Side-chain substitutions in a nanobody designed against a DUF2922 protein

The starting design is a nanobody of 119 residues, modelled against a DUF2922 domain-containing protein from Rummeliibacillus. Positions are numbered sequentially along each chain, without an antibody numbering scheme.

Target sequence: MAKVLQLQFKTAGGANCSLSIDTPKDNLTTAEVYQVMNTILSNNVFEIEGSPLSEIVGARYVERNVTELKA

Starting design: QVQLQESGGGLVQAGGSLRLSCAASGTIDSILWSGWYRQAPGKQREWVAGIDSYGKTSYADFVKGRFTISRDNAKNTVFLQMNSLKPEDTAVYYCNRIIFSYGKVEIPWGKGTQVTVSS

In silico complex, binder last:
Amino acid sequence: MAKVLQLQFKTAGGANCSLSIDTPKDNLTTAEVYQVMNTILSNNVFEIEGSPLSEIVGARYVERNVTELKA
Amino acid sequence: QVQLQESGGGLVQAGGSLRLSCAASGTIDSILWSGWYRQAPGKQREWVAGIDSYGKTSYADFVKGRFTISRDNAKNTVFLQMNSLKPEDTAVYYCNRIIFSYGKVEIPWGKGTQVTVSS
Repeated sequence: MAKVLQLQFKTAGGANCSLSIDTPKDNLTTAEVYQVMNTILSNNVFEIEGSPLSEIVGARYVERNVTELKA
Repeated sequence: QVQLQESGGGLVQAGGSLRLSCAASGTIDSILWSGWYRQAPGKQREWVAGIDSYGKTSYADFVKGRFTISRDNAKNTVFLQMNSLKPEDTAVYYCNRIIFSYGKVEIPWGKGTQVTVSS
């Protein structure tokens, strides 16, 4: 079962940005997730489309299930 | 600890091509972002290109159309294909990546690879 941890930020230009961790091996607590997000924000040396990250919006797990219909 | 190693730099004539590689080693669960940056002598470091975990690419205006970022997830490697090189592209090229392992994130920089474009 594939799931993705989405880390949601805003850029300095006001755009929404999501960075994703695919299929995390361990369940993370809310505190651990926000520690990861704070580390990313504090080391904000990269740019997405020319804008650095400015704030944390939230985090969520996203899981997609597909059931094939046989013909 | 994750370490990054750039390679593929060198001396090339104007109009030529180079392919840079940035390999990540160590314990890696996921790579959230990879980017290429460059710094010429006496200038500030500038962003060149980036690729996210979904494969969405982005480029600075000054290199768009000439450079292509790509990746090989099986080898934890990101590439920068640089075509139609100009003397203005002369710089040390660095990679920077956001890497998740064991519940923690690391944001390492590579040591850089020199690209020199002669006219």

The binder's CDR3 lies against a target helix running through V36, T39, I40 and N43. CDR1 meets the strand around L19 and I21, as well as the loop from V45 to E49. Binder framework residues Y37 and W109 also touch that loop, while CDR2 reaches target S20 and E49. All structures and changes in binding described here are computational predictions, and none has been measured. Each variant is made from, and compared with, the best design so far, called the template.

The first variant changes N to L at position 96 in CDR3, where the asparagine only grazes target V45 and F46. Predicted binding improves, and the variant becomes the template. The leucine itself only brushes V45, so added contact does not explain the gain. A nonpolar side chain may simply sit more easily than an amide beside this hydrophobic patch.

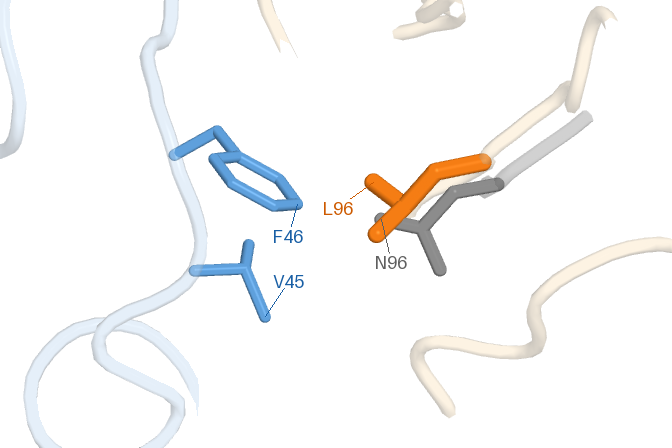
N to L at position 96, with the old side chain in gray, the new one in orange and target V45 and F46 in blue. Throughout, dashed lines are the polar contacts of just the one model drawn; the text goes by what most predictions agree on, which may be fewer bonds.

The next substitution is L to Y at position 32 in CDR1, where the leucine rests on target L19 and I21. This binder is predicted to fall far short of the template. No reliable pose emerges, so its contacts cannot be read, but a large ring ending in a hydroxyl plausibly fits badly against these aliphatic residues.

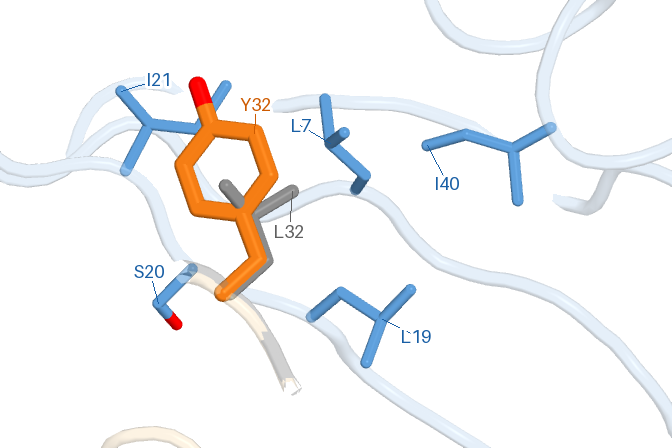
L to Y at position 32, laid onto the template's pose, near target L7, L19, I21 and I40.

W to Y at position 33 is paired with L to N at position 96. In the template, the tryptophan lies against target L19 and I48, and the leucine skims V45. The modelled affinity seems lower, and the template stays. The tyrosine packs on target F46 instead, and binder Y37 moves its backbone hydrogen bond from target E47 to V45. The smaller ring may cover less surface, but the pair also undoes the earlier gain, so the cost cannot be assigned to position 33.

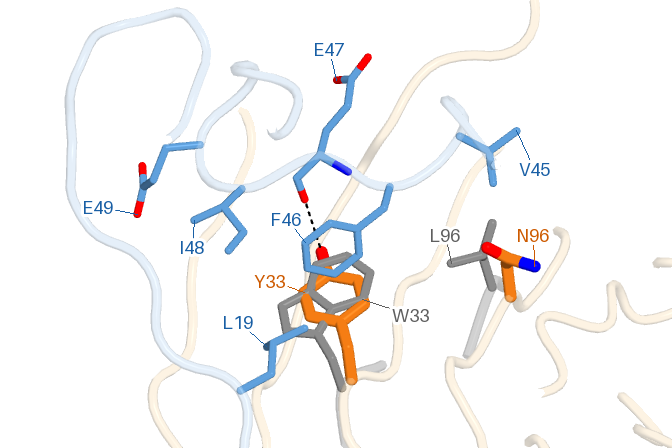
W to Y at position 33 and L to N at position 96, with target L19 and V45 to E49.

Another variant changes F to L at position 100, whose ring touches target I21 and L28. Taken alone, this substitution is expected to loosen binding, and it is not kept. Leucine retains I21 but loses L28, and binder Y37 comes away from target F46. The ring's reach probably matters as well as its hydrophobicity.

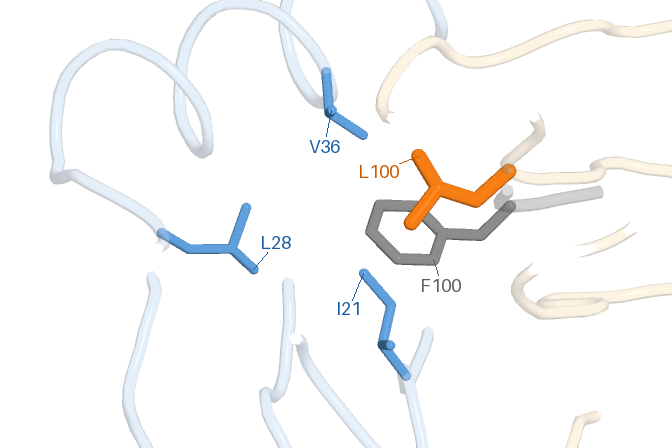
F to L at position 100, with target I21, L28 and V36.

In CDR2, Y to N at position 54 comes with S to G at position 58. The tyrosine packs against target S20 and hydrogen-bonds to it, while the serine lies against E49. The computed result is a loss, leaving the template unchanged. Asparagine only grazes target S18 and S20, and glycine makes no lasting contact. Binder W33 also loses target L19, and binder Y37 loses F46. The interface seems to loosen beyond the altered sites, though neither substitution is isolated.

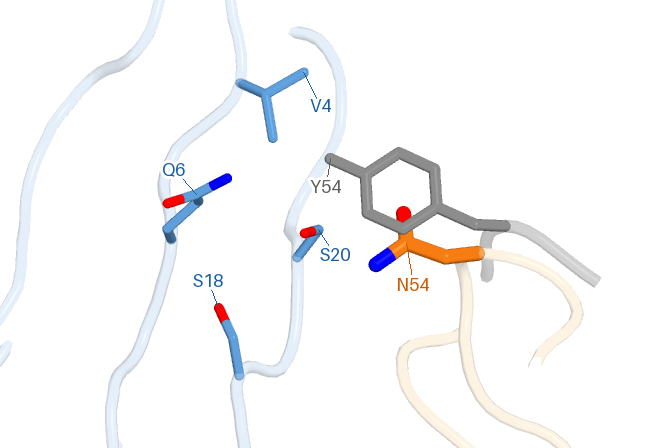
Y to N at position 54, with target V4, Q6, S18 and S20.

Y to R at position 54 is then combined with Y to D at position 102. The former tyrosine contacts target S20, whereas the latter has no stable partner on the target. Predicted binding is better, and both substitutions enter the template. Neither new residue holds a steady contact, so the interface does not explain the gain or show which is responsible. The tyrosine's hydrogen bond to S20 is evidently dispensable in this combination.

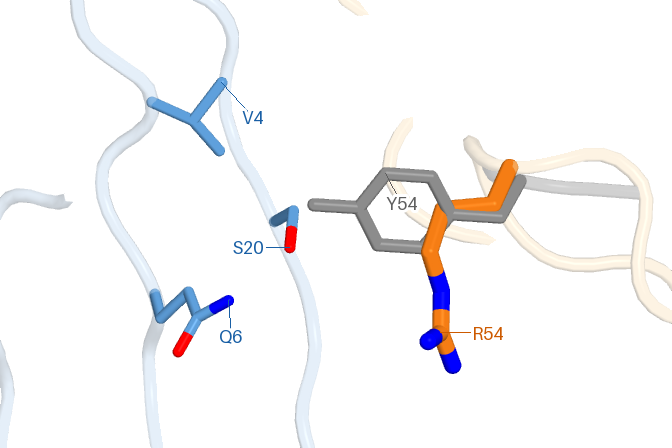
Y to R at position 54, with target V4, Q6 and S20.

The next variant changes I to W at position 98, where the isoleucine sits against target I40 and F46. The binder is predicted to underperform the template by a wide margin and is set aside. Tryptophan keeps I40 and reaches L19 but loses F46. Binder W33 loses target L19 and I48, and binder Y37 loses its hydrogen bond to the E47 backbone. The bulky ring probably intrudes on space that W33 otherwise uses.

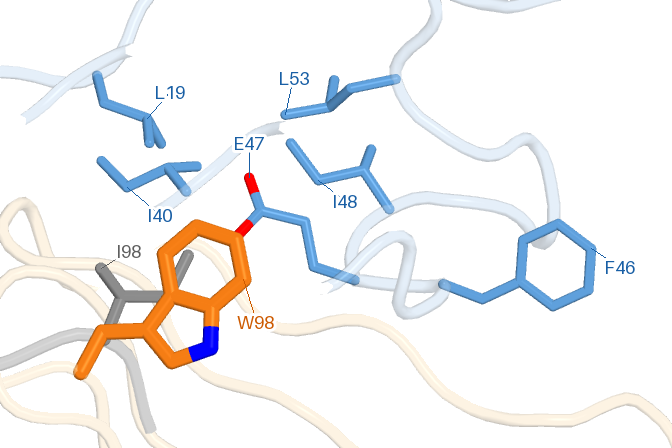
I to W at position 98, with target L19, I40, F46 and I48.

S to R at position 53 accompanies K to R at position 56. The serine makes only glancing contact with target S20, and the lysine forms a salt bridge with E49. Affinity appears lower in the model, so neither is retained. Binder R53 packs on target V4, S20 and D22 and forms a salt bridge with D22, but R56 has no steady contact. The new ion pair may not repay the lost one, and keeping a positive charge at position 56 does not guarantee its pairing.

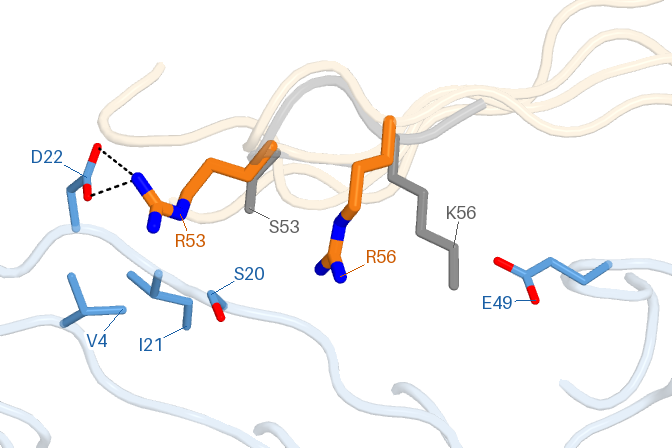
S to R at position 53 and K to R at position 56, with target V4, S20, D22 and E49.

L to F at position 32 is tested with S to K at position 58. The leucine contacts target L19 and I21, and the serine now only brushes E49. Together they are expected to bind much less tightly than the template, which stands. Phenylalanine touches target L7, I21, V36 and I40, and lysine forms a salt bridge with E49, while binder W47 loses target E47. Extra contacts need not mean a better fit. Since tyrosine also fares badly at position 32, aromatic bulk is the likely problem, although the lysine may contribute.

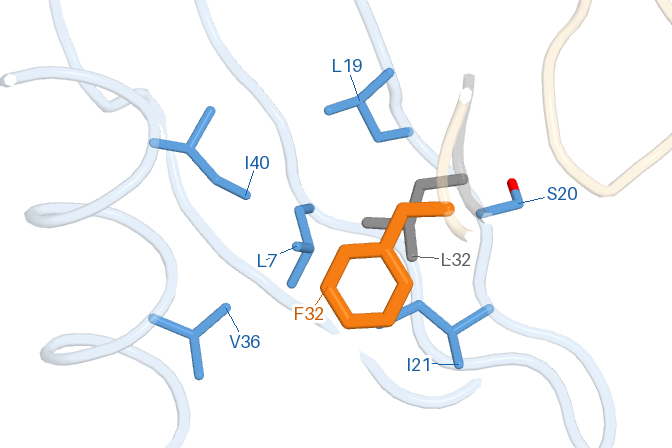
L to F at position 32, with target L7, L19, I21, V36 and I40.

A single substitution, I to A at position 107, shortens a side chain that lies against target I40, N43 and F46. The prediction is a large loss, and isoleucine stays. Alanine is left just touching N43, which suggests that hydrophobic cover at the junction of the target's helix and loop is important.

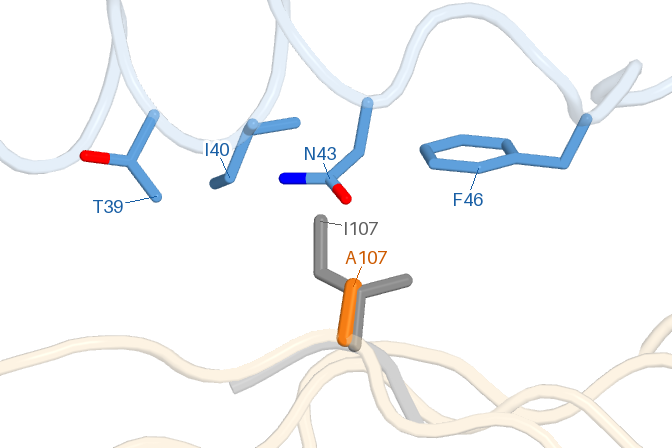
I to A at position 107, with target T39, I40, N43 and F46.

S to L at position 53 is paired with I to M at position 98. The serine skims target S20, and the isoleucine packs on I40 and F46. Computed binding is far worse, and the pair is dropped. Leucine still only skims S20. Methionine keeps both contacts and adds L19, which binder W33 loses, as it does with tryptophan at position 98. A longer side chain may again crowd W33, though the leucine's share is unknown.

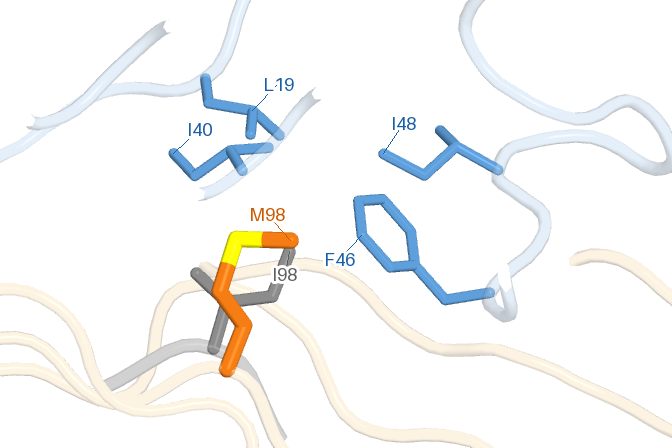
I to M at position 98, with target L19, I40, F46 and I48.

W to F at position 33 comes with S to T at position 53. The tryptophan rests on target L19 and I48, and the serine lightly meets S20. This binder is predicted to trail the template and does not replace it. Threonine hydrogen-bonds to the S20 backbone, but phenylalanine holds no stable contact. Together with the tyrosine variant, this suggests that position 33 needs the larger indole ring, although neither variant tests it alone.

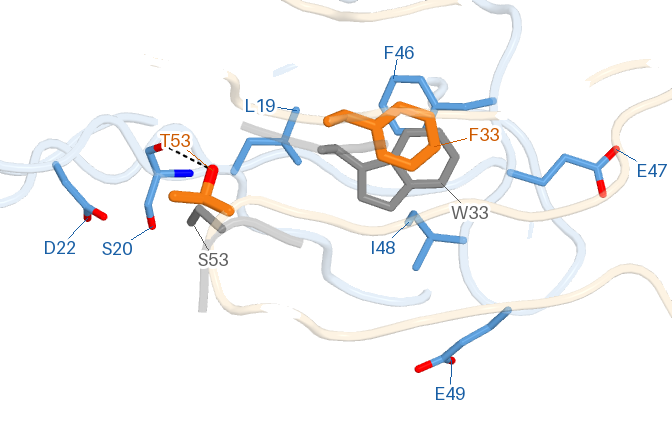
W to F at position 33 and S to T at position 53, with target L19, S20, F46 and I48.

The following variant changes V to W at position 105, where the valine nestles against V36, T39 and I40 of the target helix. Its modelled affinity seems far lower, and valine is retained. The model cannot place this binder with confidence. A site that accommodates valine closely probably has no room for an indole.

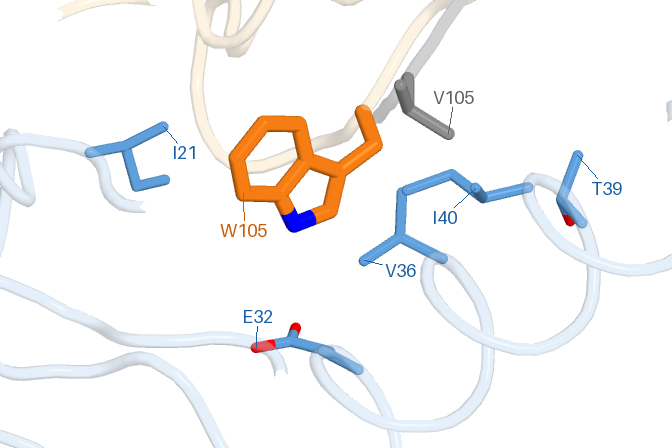
V to W at position 105, with target V36, T39 and I40.

S to G at position 58 returns, this time with L to A at position 96. In the current template, the serine grazes target E49 and the leucine packs on F46. The pair is expected to bind more tightly and becomes the template. Glycine only brushes target I48, and alanine only brushes V45. The larger change is at binder W33, which leaves target L19, packs on V45 and E47, and hydrogen-bonds to the E47 backbone, a bond that binder Y37 gives up. The smaller residues may let the target loop settle against the tryptophan. Neither earns the credit alone, and glycine at position 58 also appears in an earlier, weaker variant.

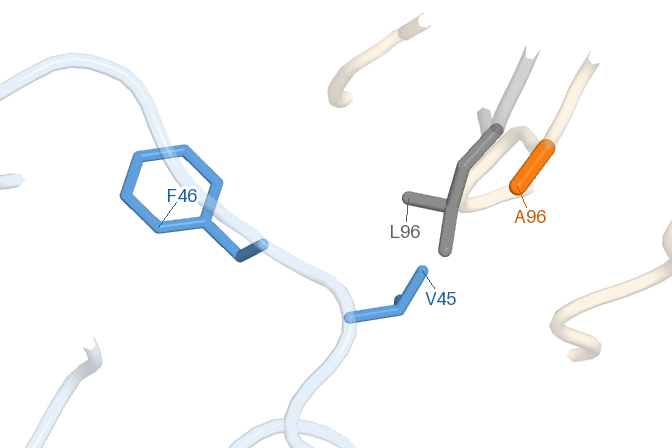
L to A at position 96, with target V45 and F46.

I to M at position 107 replaces a side chain that now contacts target N43 and V45. The computed outcome is a large loss, so the template stands. Methionine keeps only N43 and the pose shifts. Binder W33 loses target F46 and E47, and new backbone hydrogen bonds to V45 and N43 apparently do not compensate. With alanine also unfavorable, the site seems to depend on isoleucine's branched shape as well as its size.

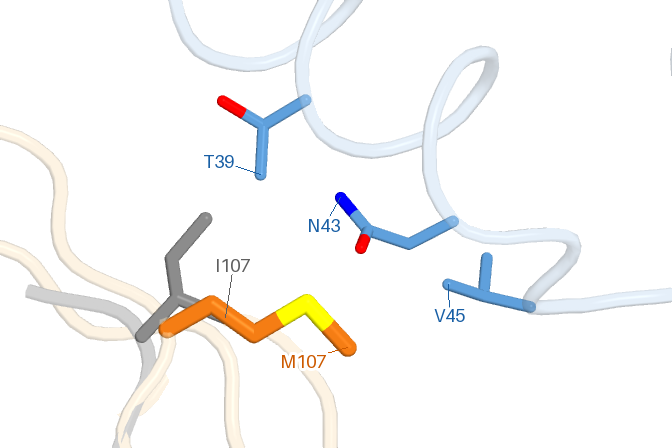
I to M at position 107, with the old binder laid onto the new pose and target T39, N43 and V45 drawn.

S to Y at position 30 is combined with R to P at position 54. The serine lightly touches target S20, I21 and D22, and the arginine grazes S20. Predicted binding is worse, and neither is kept. Tyrosine packs on I21 and D22 and hydrogen-bonds to the D22 backbone, while proline has no lasting contact. These contacts do not explain the loss, though proline may constrain CDR2 unfavorably.

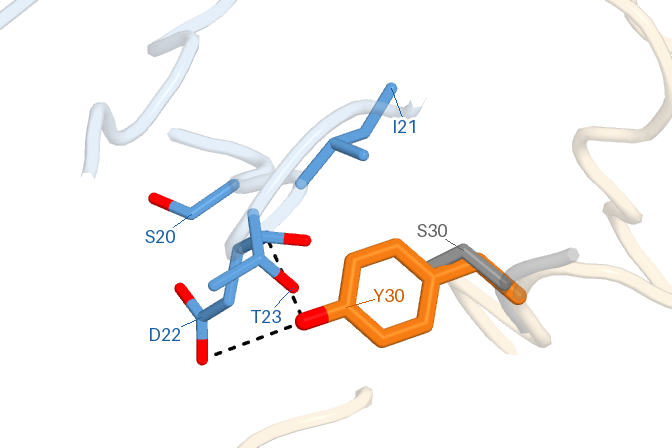
S to Y at position 30, with target S20, I21, D22 and T23.

The best design overall carries Y to R at position 54, S to G at position 58, N to A at position 96 (by way of leucine) and Y to D at position 102. It has a confidently modelled interface and is predicted to bind far better than the starting design.

Final design: QVQLQESGGGLVQAGGSLRLSCAASGTIDSILWSGWYRQAPGKQREWVAGIDSRGKTGYADFVKGRFTISRDNAKNTVFLQMNSLKPEDTAVYYCARIIFSDGKVEIPWGKGTQVTVSS

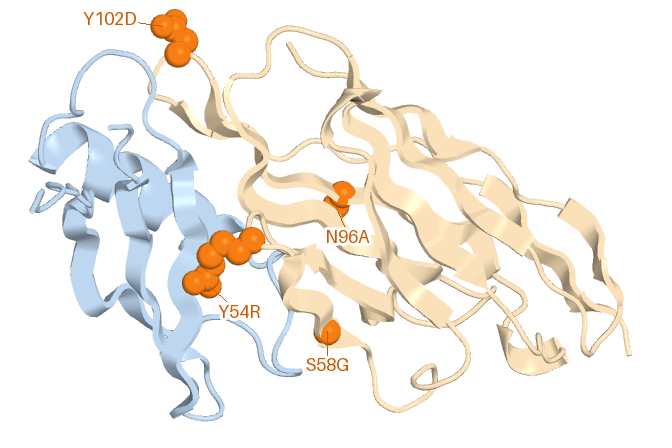
The final complex, with the target in pale blue, the binder in pale orange and the side chains that differ from the start as orange spheres.

Against this target, the predictions favor a closely fitted hydrophobic core. Compact aliphatic residues suit binder positions 32, 98, 105 and 107: leucine on target I21, isoleucine on I40, V45 and F46, valine on the helix, and isoleucine on N43 and V45. Aromatic reach is favored at binder F100, which spans target I21 and L28, and probably at W33, which covers V45 to I48. Binder Y37, W47 and W109, none of them varied, also hold that loop, and K56 pairs with target E49. The predicted gains arise at the margins, with a nonpolar residue at position 96, alanine there together with glycine at 58, and arginine at 54 together with aspartate at 102. The predictions argue against enlarging positions 32, 98 or 105, shrinking 33, 100 or 107, replacing branched side chains with methionine, and treating an added salt bridge or contact as an improvement in itself.